A lone tyrosine is the only aromatic residue in this site, a mostly helical surface rich in aspartates and glutamates. The target is a HEPN domain-containing protein from Rhodothermales, possibly just one domain of it, and the binder is a nanobody. Every structure and binding outcome here comes from computation, not measurement.

Target: MSETSKSGEDPTEALLQKANQALDDASYLLEDDRVEAAMNRAYYAAFHAARAALLTEGEEPTSHAGILSRFSYHFVRTGRISEEVGKVLARAETDRNRADYDAFSVFEIQAAEDLVGDVSQFIEAVGQVIKNHRE

Starting nanobody: QVQLVESGGGLVQAEGSLRLSCLVSGDVTTLHLMGWYRQAPGKQREFVARIRYNDSANYADSVRGRFTISKDNSKKTLYLQMGSLQPEDTAVYYCRLYSSSGYWGQGTQVTVSS

The predicted pose of the binder on its target:
């Protein structure tokens, strides 16, 4: 069914590539002081990485809440990913929602930079979990 | 309880080269997202370069093509190779580990003479 190269890749690797691309986008947006856009891309980077991790457990939740819940169940509650790192996914969603729906919220560039950093750490932790799974 | 210590700054002639290092110590296993910033006298601190755990990098337009950011996870060290240095590159250079905990180094002075 899958083609070789980009379209025939392992779905887990494809999601990690999407996560890394979104994080690259967030990093470039920080250069342009595009604070809310950078936070949005950082959220999607974390989101894609979480999906990649869940795929190694045979799960593909279809909602953001499902992804949060199942990620916590498989990786955080088991100690495979620390609580501090695991909370980044929920914090990224919360910050994105505030940016999208709170007309009076103002985010400084440092908040976006911190989120991009936290998401980078999250993606690295997910990468290690996936590597350990493949043994 | 992470500490960042820059080194490698100094006085260099225009068109010269310099390599900055930033040693990361404390409870850090990998260098997930790090960067360099600089601050010239009387100016705001500005972004210079950023590198991710997978070695992808971003550069400020003013340094693209002249500066190279890199890292060595085994040595917990971030680097900035600076080439074709100009007097405008004179500044205190700071390294940063991006996180909500906010880790910065103390800075190292780079002075480029004309």
């Amino acid at each position: 069914m899958s083609e070789t190269s980009k379209s025939g890749e392992d779905p887990t690797e494809a999601l990690l590539q999407k996560a890394n691309q979104a994080l690259d986008d967030a990093s470039y947006l920080l250069e342009d002081d595009r604070v809310e856009a950078a936070m949005n891309r950082a959220y999607y980077a974390a989101f894609h990485a979480a999906r990649a991790a869940l795929l190694t457990e045979g799960e593909e939740p279809t909602s953001h809440a499902g992804i949060l819940s199942r990620f916590s169940y498989h990786f955080v509650r088991t100690g495979r990913i620390s609580e501090e790192v695991g909370k980044v996914l929920a914090r990224a969603e919360t910050d994105r929602n505030r940016a999208d729906y709170d007309a009076f919220s103002v985010f400084e560039i440092q908040a976006a930079e911190d989120l991009v950093g936290d998401v980078s750490q999250f993606i690295e932790a997910v990468g290690q979990v996936i590597k350990n799974h493949r043994e | 309880q992470v500490q960042l210590v820059e080194s490698g700054g100094g006085l260099v002639q225009a068109e010269g080269s310099l390599r900055l290092s930033c040693l990361v110590s404390g409870d850090v296993t990998t260098l997930h997202l790090m960067g360099w910033y600089r601050q010239a006298p009387g100016k705001q601190r500005e972004f210079v370069a950023r590198i991710r755990y997978n070695d992808s990098a971003n550069y400020a337009d003013s340094v693209r093509g002249r500066f190279t950011i890199s890292k060595d996870n085994s040595k917990k060290t971030l680097y900035l190779q600076m080439g074709s240095l100009q007097p405008e590159d004179t500044a205190v250079y700071y390294c940063r580990l991006y996180s909500s905990s906010g880790y910065w180094g103390q800075g190292t002075q780079v002075t480029v003479s004309s």

Numbering runs sequentially along each chain, not by an antibody scheme. At the start, the binder's CDR1 loop lies against target V116, G117, S120, Q121 and E124. CDR2 reaches target N20 and D24, while CDR3 meets the acidic E113, D114 and D118. Each trial makes one or more swaps in the incumbent, the best binder so far, and is compared with it.

## Trial 1: S56A

If we introduce S56A in CDR2, does binding go down? Prediction: no, it goes up.

The binder's serine only grazes target D24, and alanine makes no lasting contact, so the contacts leave the gain unexplained. S56A joins the incumbent.

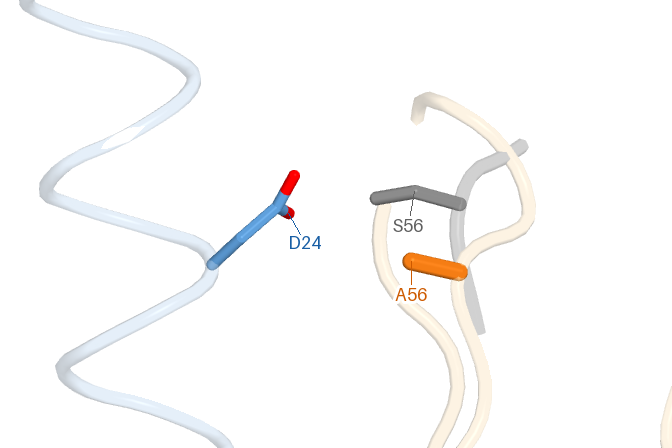
S56A near target D24, with the old side chain in gray, the new one in orange and target residues in blue. Throughout, dashed lines are the polar contacts of just the one model drawn; only those that persist from model to model count as bonds in the text.

## Trial 2: L33R and R52W

Are L33R in CDR1 and R52W in CDR2 worth making together? Prediction: no, binding falls sharply.

Binder L33 rests on target V116 and G117, and binder R52 forms a salt bridge with target D24. The variant has no reliable pose. A charge on a nonpolar patch could be responsible, as could a bulky ring replacing the salt bridge.

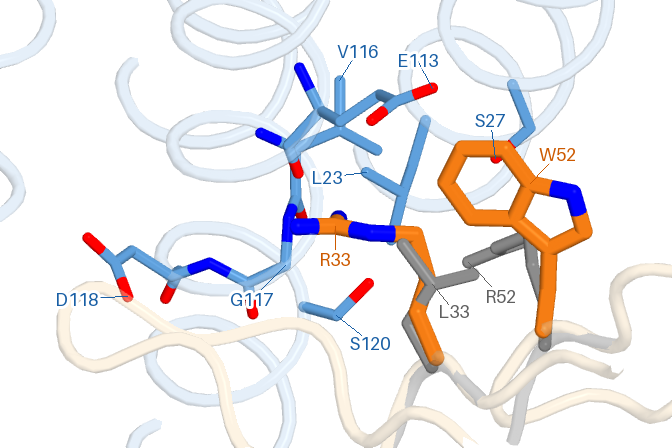
L33R and R52W laid onto the earlier pose, with target residues including L23, S27, V116 and G117.

## Trial 3: R52T and Y53Q

What do R52T and Y53Q, both in CDR2, do to the complex? Prediction: they strengthen it.

Threonine trades the salt bridge to target D24 for a hydrogen bond. Glutamine gives up tyrosine's contacts with target N20 and E124, instead touching L23 and hydrogen bonding to S120. Binder N54 and A56 now reach the target, and the backbone of binder L33 bonds to target S120. Smaller side chains may let the loops settle closer, though neither swap can take sole credit. Both carry forward.

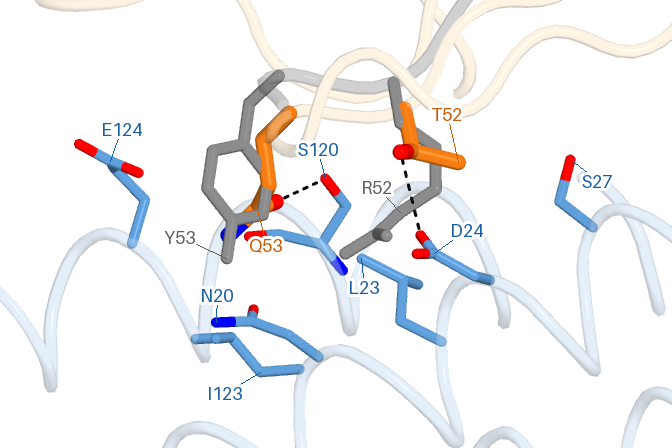
R52T and Y53Q, with target residues including N20, L23, D24 and S120.

## Trial 4: T30V

Does T30V in CDR1 cost any binding? Prediction: yes, it drops.

Both side chains lie against target E124, but valine has a methyl in place of threonine's hydroxyl. That hydroxyl hydrogen bonds to E124 in the starting design, so a polar group probably suits this acidic neighbor better. Binder R50 gains a salt bridge to target E113, yet T30 stays.

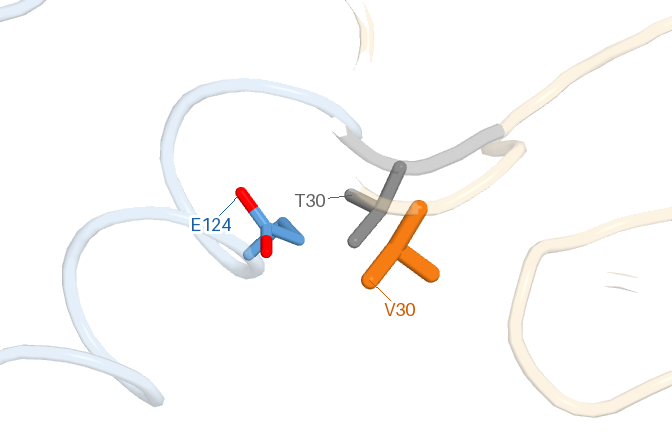
T30V beside target E124.

## Trial 5: N54D

Is N54D in CDR2 worth it? Prediction: probably not, as binding falls.

The binder's asparagine hydrogen bonds to target N20 and D24. Aspartate has nearly the same shape, but loses those bonds and puts a negative charge near D24. Repulsion and the missing hydrogen bond donor are the likely costs, and N54 stays.

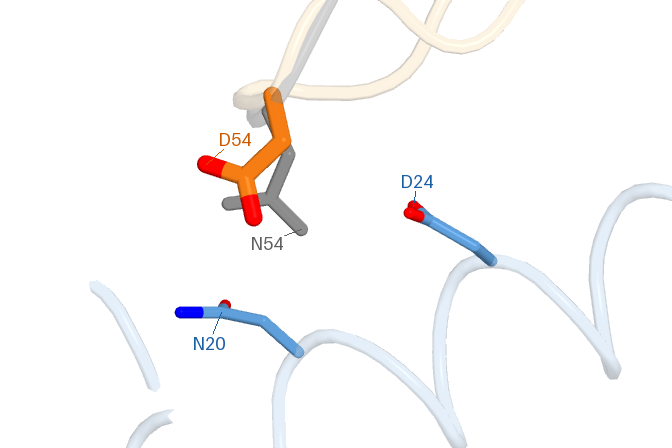
N54D with target N20 and D24.

## Trial 6: A56K

What does A56K in CDR2 do to the strength of the complex? Prediction: it weakens it.

The binder's alanine now sits against target D24. Lysine does too, but forms no salt bridge, so it may be paying to confine a long, charged chain for little return. A new hydrogen bond from binder Y37 to target E113 accompanies the swap, but the incumbent stands.

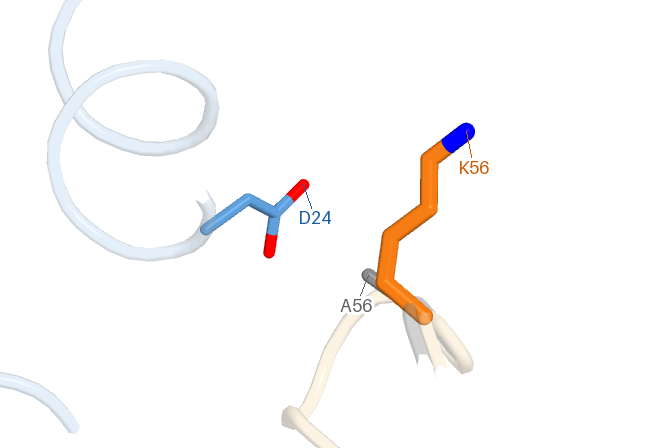
A56K beside target D24.

## Trial 7: L33Y

If we put L33Y into CDR1, does binding go down? Prediction: yes, it does.

Tyrosine keeps leucine's contacts with target V116 and G117 and extends to target L30 and E113, but its backbone no longer bonds to S120. The pose shifts, and although new contacts form, binder T52 loses its bond to target D24. The ring seems too large to fit without moving the nanobody, so L33 remains.

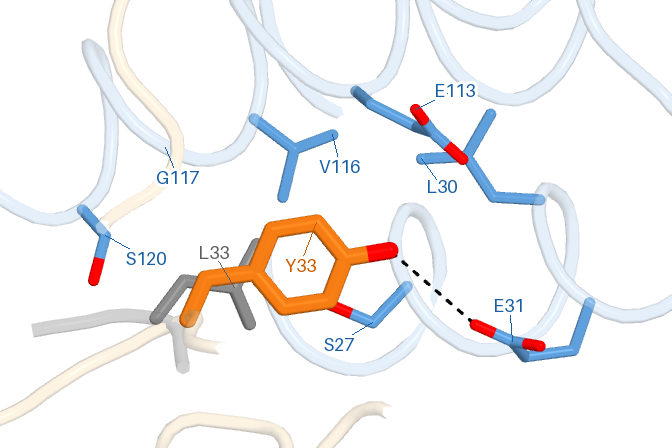
L33Y with target residues including L30, E113, V116, G117 and S120.

## Trial 8: V28I and H32N

Are V28I and H32N in CDR1 worth a try? Prediction: probably, yes, with a gain in binding.

Binder position 28 makes no steady contact either way. At 32, asparagine rests on target S120 and Q121 just as histidine does, and elsewhere binder Y37 gains a hydrogen bond to target E113. A compact amide may suit these polar neighbors, but the trial cannot separate the swaps. Both enter the incumbent.

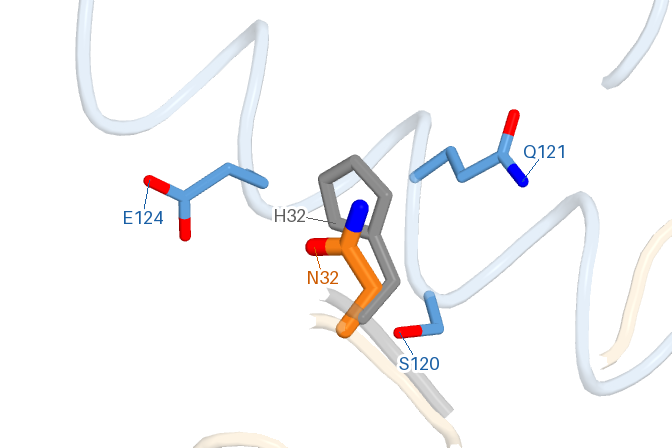
H32N with target S120, Q121 and E124.

## Trial 9: Y98K

How does Y98K in CDR3 affect the complex? Prediction: it weakens it greatly.

The binder's tyrosine lies against target E113. Lysine might seem a natural partner for glutamate, but the variant yields no trustworthy pose. Perhaps this position needs nonpolar bulk more than an opposite charge. The swap is dropped.

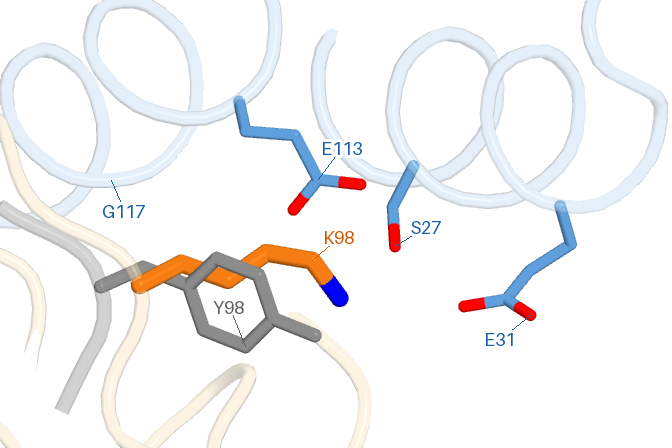
Y98K with target S27, E31, E113 and G117.

## Trial 10: N58L

Does binding drop with N58L in CDR2? Prediction: no, it holds about steady.

The binder's asparagine hydrogen bonds to target S27 and touches Y28, the site's lone tyrosine. Leucine gives up the bond and leans on target Y28 and E31, while binder Y37 loses its bond to target E113. Extra packing may offset the lost bonds. The incumbent keeps N58.

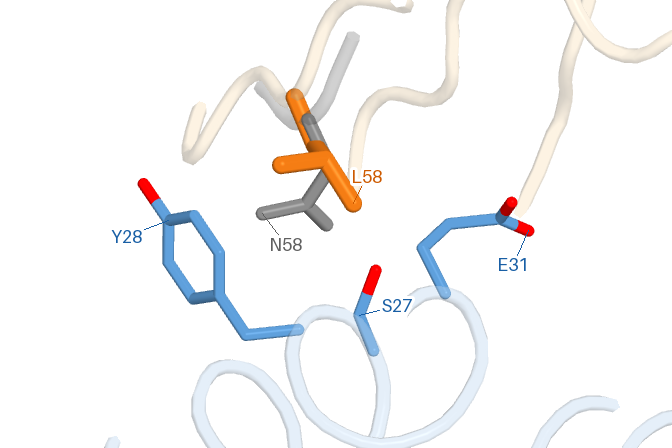
N58L with target S27, Y28 and E31.

## Trial 11: S100A

Is S100A in CDR3 worth making? Prediction: no, binding falls steeply.

Binder S100 touches target D114 and hydrogen bonds to D118 through both side chain and backbone. Alanine keeps only the backbone bond. Contacts rearrange elsewhere, including loss of the bond from binder L33 to target S120. The hydroxyl appears to anchor the loop, and the serine stays.

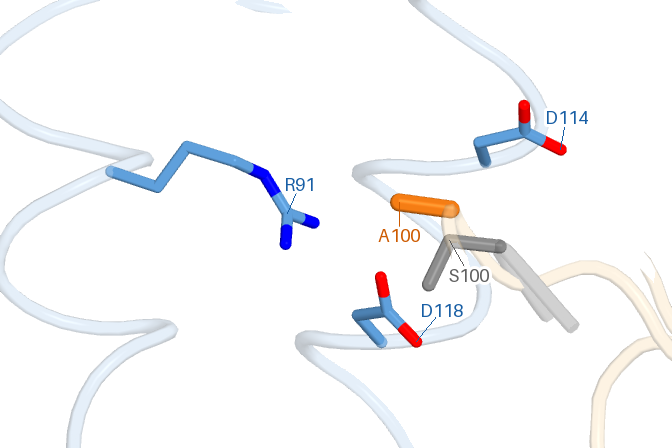
S100A with target R91, D114 and D118.

## Trial 12: Y98L

What does Y98L in CDR3 do to the complex? Prediction: it strengthens it.

Leucine lies against target E113 as tyrosine does, so the contacts alone do not explain the gain. Given the lysine result, an uncharged, greasy side chain may fit best against the glutamate's carbon stem, with no need for a ring. Y98L carries forward.

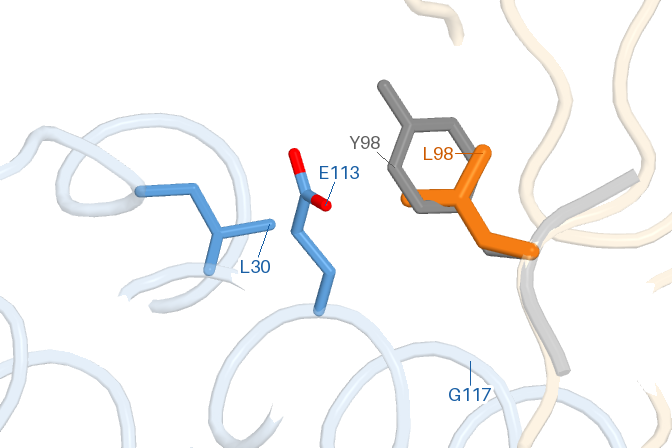
Y98L with target L30, E113 and G117.

## Trial 13: L33P

If we introduce L33P in CDR1, does binding go down? Prediction: yes, by a lot.

Proline still touches target G117 but loses V116. Lacking a backbone NH, it also cannot donate a hydrogen bond to target S120. Binder T29 and T30 find new bonds to target Q121, while binder R50 lets go of target S27. The lost packing and backbone bond probably both matter, and L33 stays.

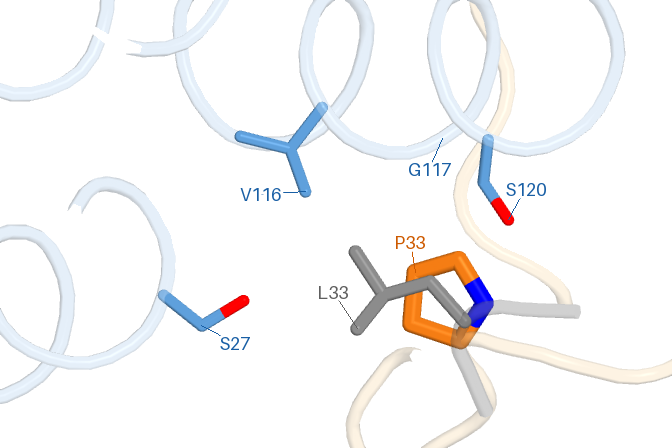
L33P with target S27, V116, G117 and S120.

## Trial 14: N54G and L97F

Is pairing N54G in CDR2 with L97F in CDR3 worth it? Prediction: no, binding falls heavily.

Glycine reduces asparagine's network with target N20 and D24 to a backbone bond to D24. Binder position 97 only brushes target Q121 as either residue, and several CDR1 contacts slip. The missing amide is the likelier cause, though phenylalanine may contribute. Neither swap is kept.

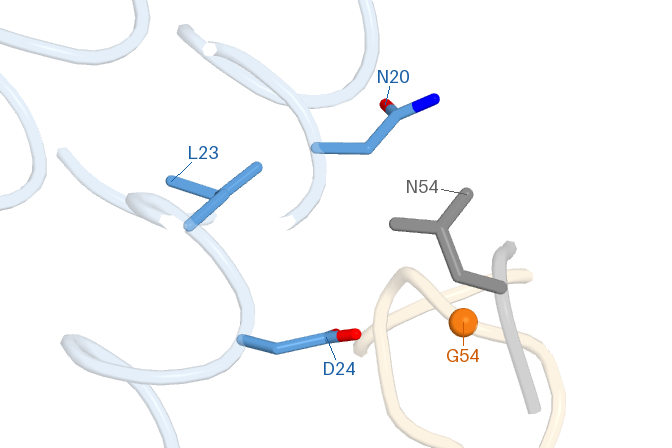
N54G with target N20, L23 and D24.

## Trial 15: S100A

What does S100A do to the complex now that the binder carries L98? Prediction: it weakens it severely.

The swap again removes the hydroxyl that bonds to target D118, and this time no dependable pose emerges. A similar outcome in a second background supports the idea of serine as an anchor. The incumbent is unchanged.

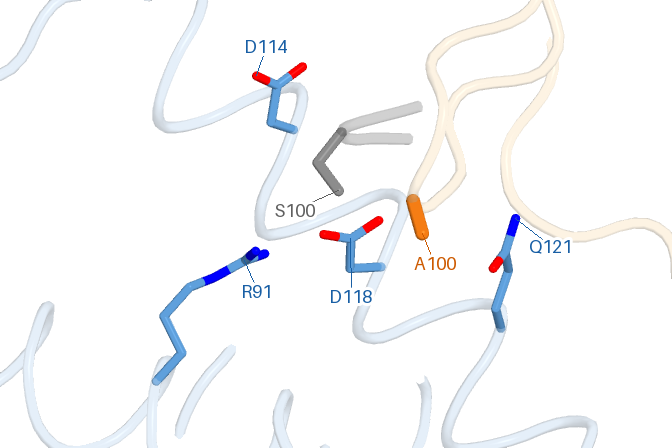
S100A laid onto the earlier pose, with target R91, D114, D118 and Q121.

## Trial 16: L33H and L97V

With L33H in CDR1 and L97V in CDR3, does binding go down? Prediction: yes, sharply.

Histidine touches target G117 and S120 but loses leucine's contact with V116 and its backbone bond to S120. Valine gives up a faint contact with target Q121. A polar ring on a nonpolar patch is a plausible cause, although the swaps are not tested apart. Both are discarded.

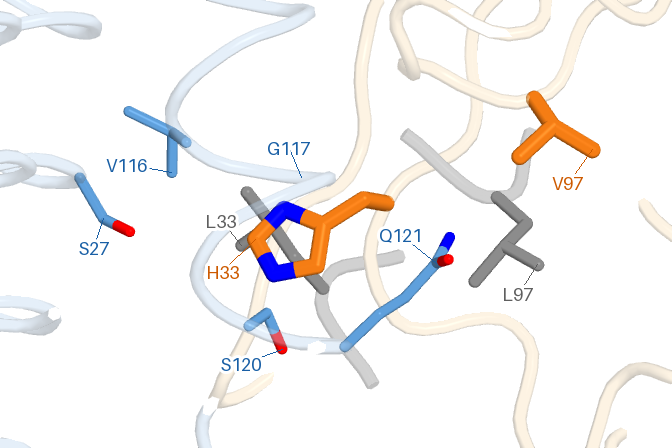
L33H and L97V, with target residues including V116, G117, S120 and Q121.

## Trial 17: N58Q and R96G

Are N58Q in CDR2 and R96G in CDR3 worth it? Prediction: not for binding, which stays about the same.

Glutamine remains on target Y28 and now bonds to the backbone of S27. Glycine removes arginine's salt bridges to target E113 and D114. Those bridges may be worth less than they look, or gains elsewhere, such as binder Q53 bonding to target N20, may compensate. The incumbent stays.

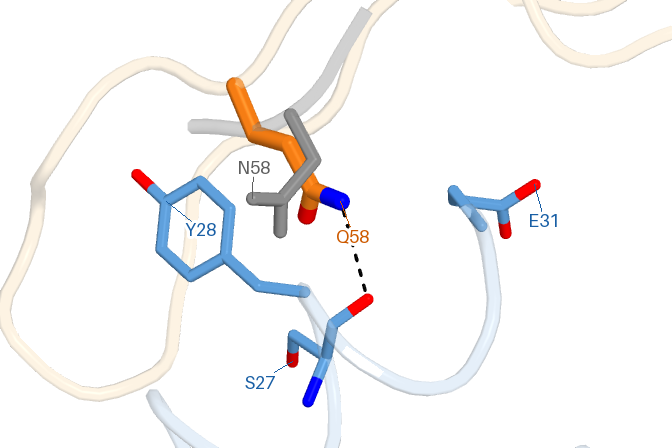
N58Q with target S27, Y28 and E31.

## Trial 18: L97V and S100R

What do L97V and S100R in CDR3 do to the complex? Prediction: they weaken it substantially.

Valine again makes no steady contact. Arginine merely skims target D114 and D118, losing serine's hydrogen bonds without forming a salt bridge. As with alanine, losing the well-placed hydroxyl probably hurts, though L97V may share the blame. Neither swap is kept.

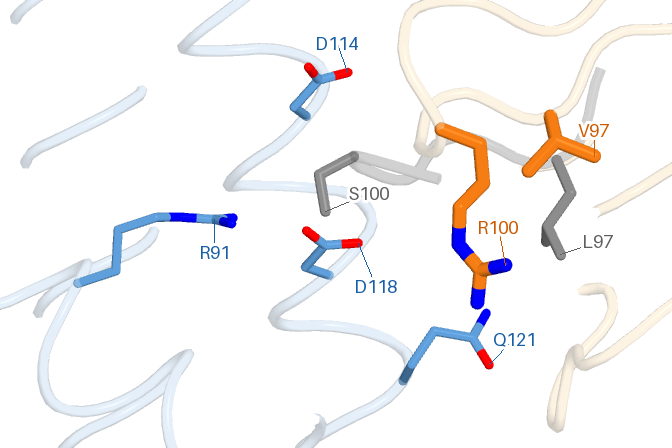
L97V and S100R with target R91, D114, D118 and Q121.

## What this target wants

The best design overall carries V28I, H32N, R52T, Y53Q, S56A and Y98L. It is predicted to bind far better than the start, with a confidently modelled interface.

Final nanobody: QVQLVESGGGLVQAEGSLRLSCLVSGDITTLNLMGWYRQAPGKQREFVARITQNDAANYADSVRGRFTISKDNSKKTLYLQMGSLQPEDTAVYYCRLLSSSGYWGQGTQVTVSS

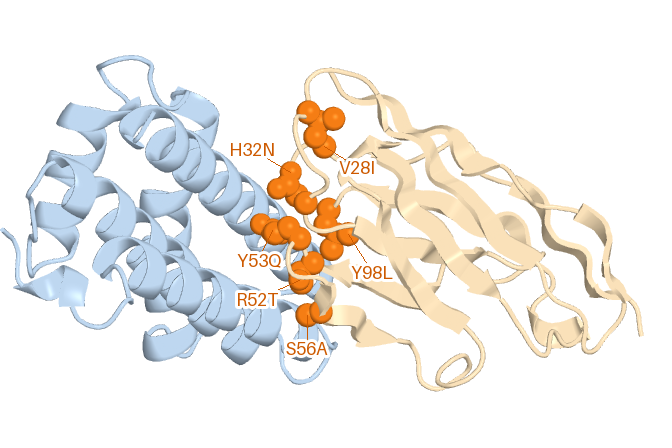
The final complex, with the target in pale blue, the binder in pale orange and side chains that differ from the start as orange spheres.

The predictions favor compact, neutral hydrogen bonders against this acidic surface: binder S100 at target D118, and binder N54 at target N20 and D24. Binder T52 and Q53, favored as a pair, bond to target D24 and S120, and threonine beats valine at binder position 30, beside target E124.

They also favor leucine at binder position 33, covering target V116 and G117 with its backbone bonded to S120, and at 98, against target E113. Alanine is the preferred residue tried at binder position 56, while 58 appears tolerant.

The predictions argue against a ring or proline at binder position 33, a negative charge near target D24, and removing the hydroxyl at binder position 100. Nor do they reward simple charge matching, since every variant that adds a lysine or arginine is predicted to bind worse.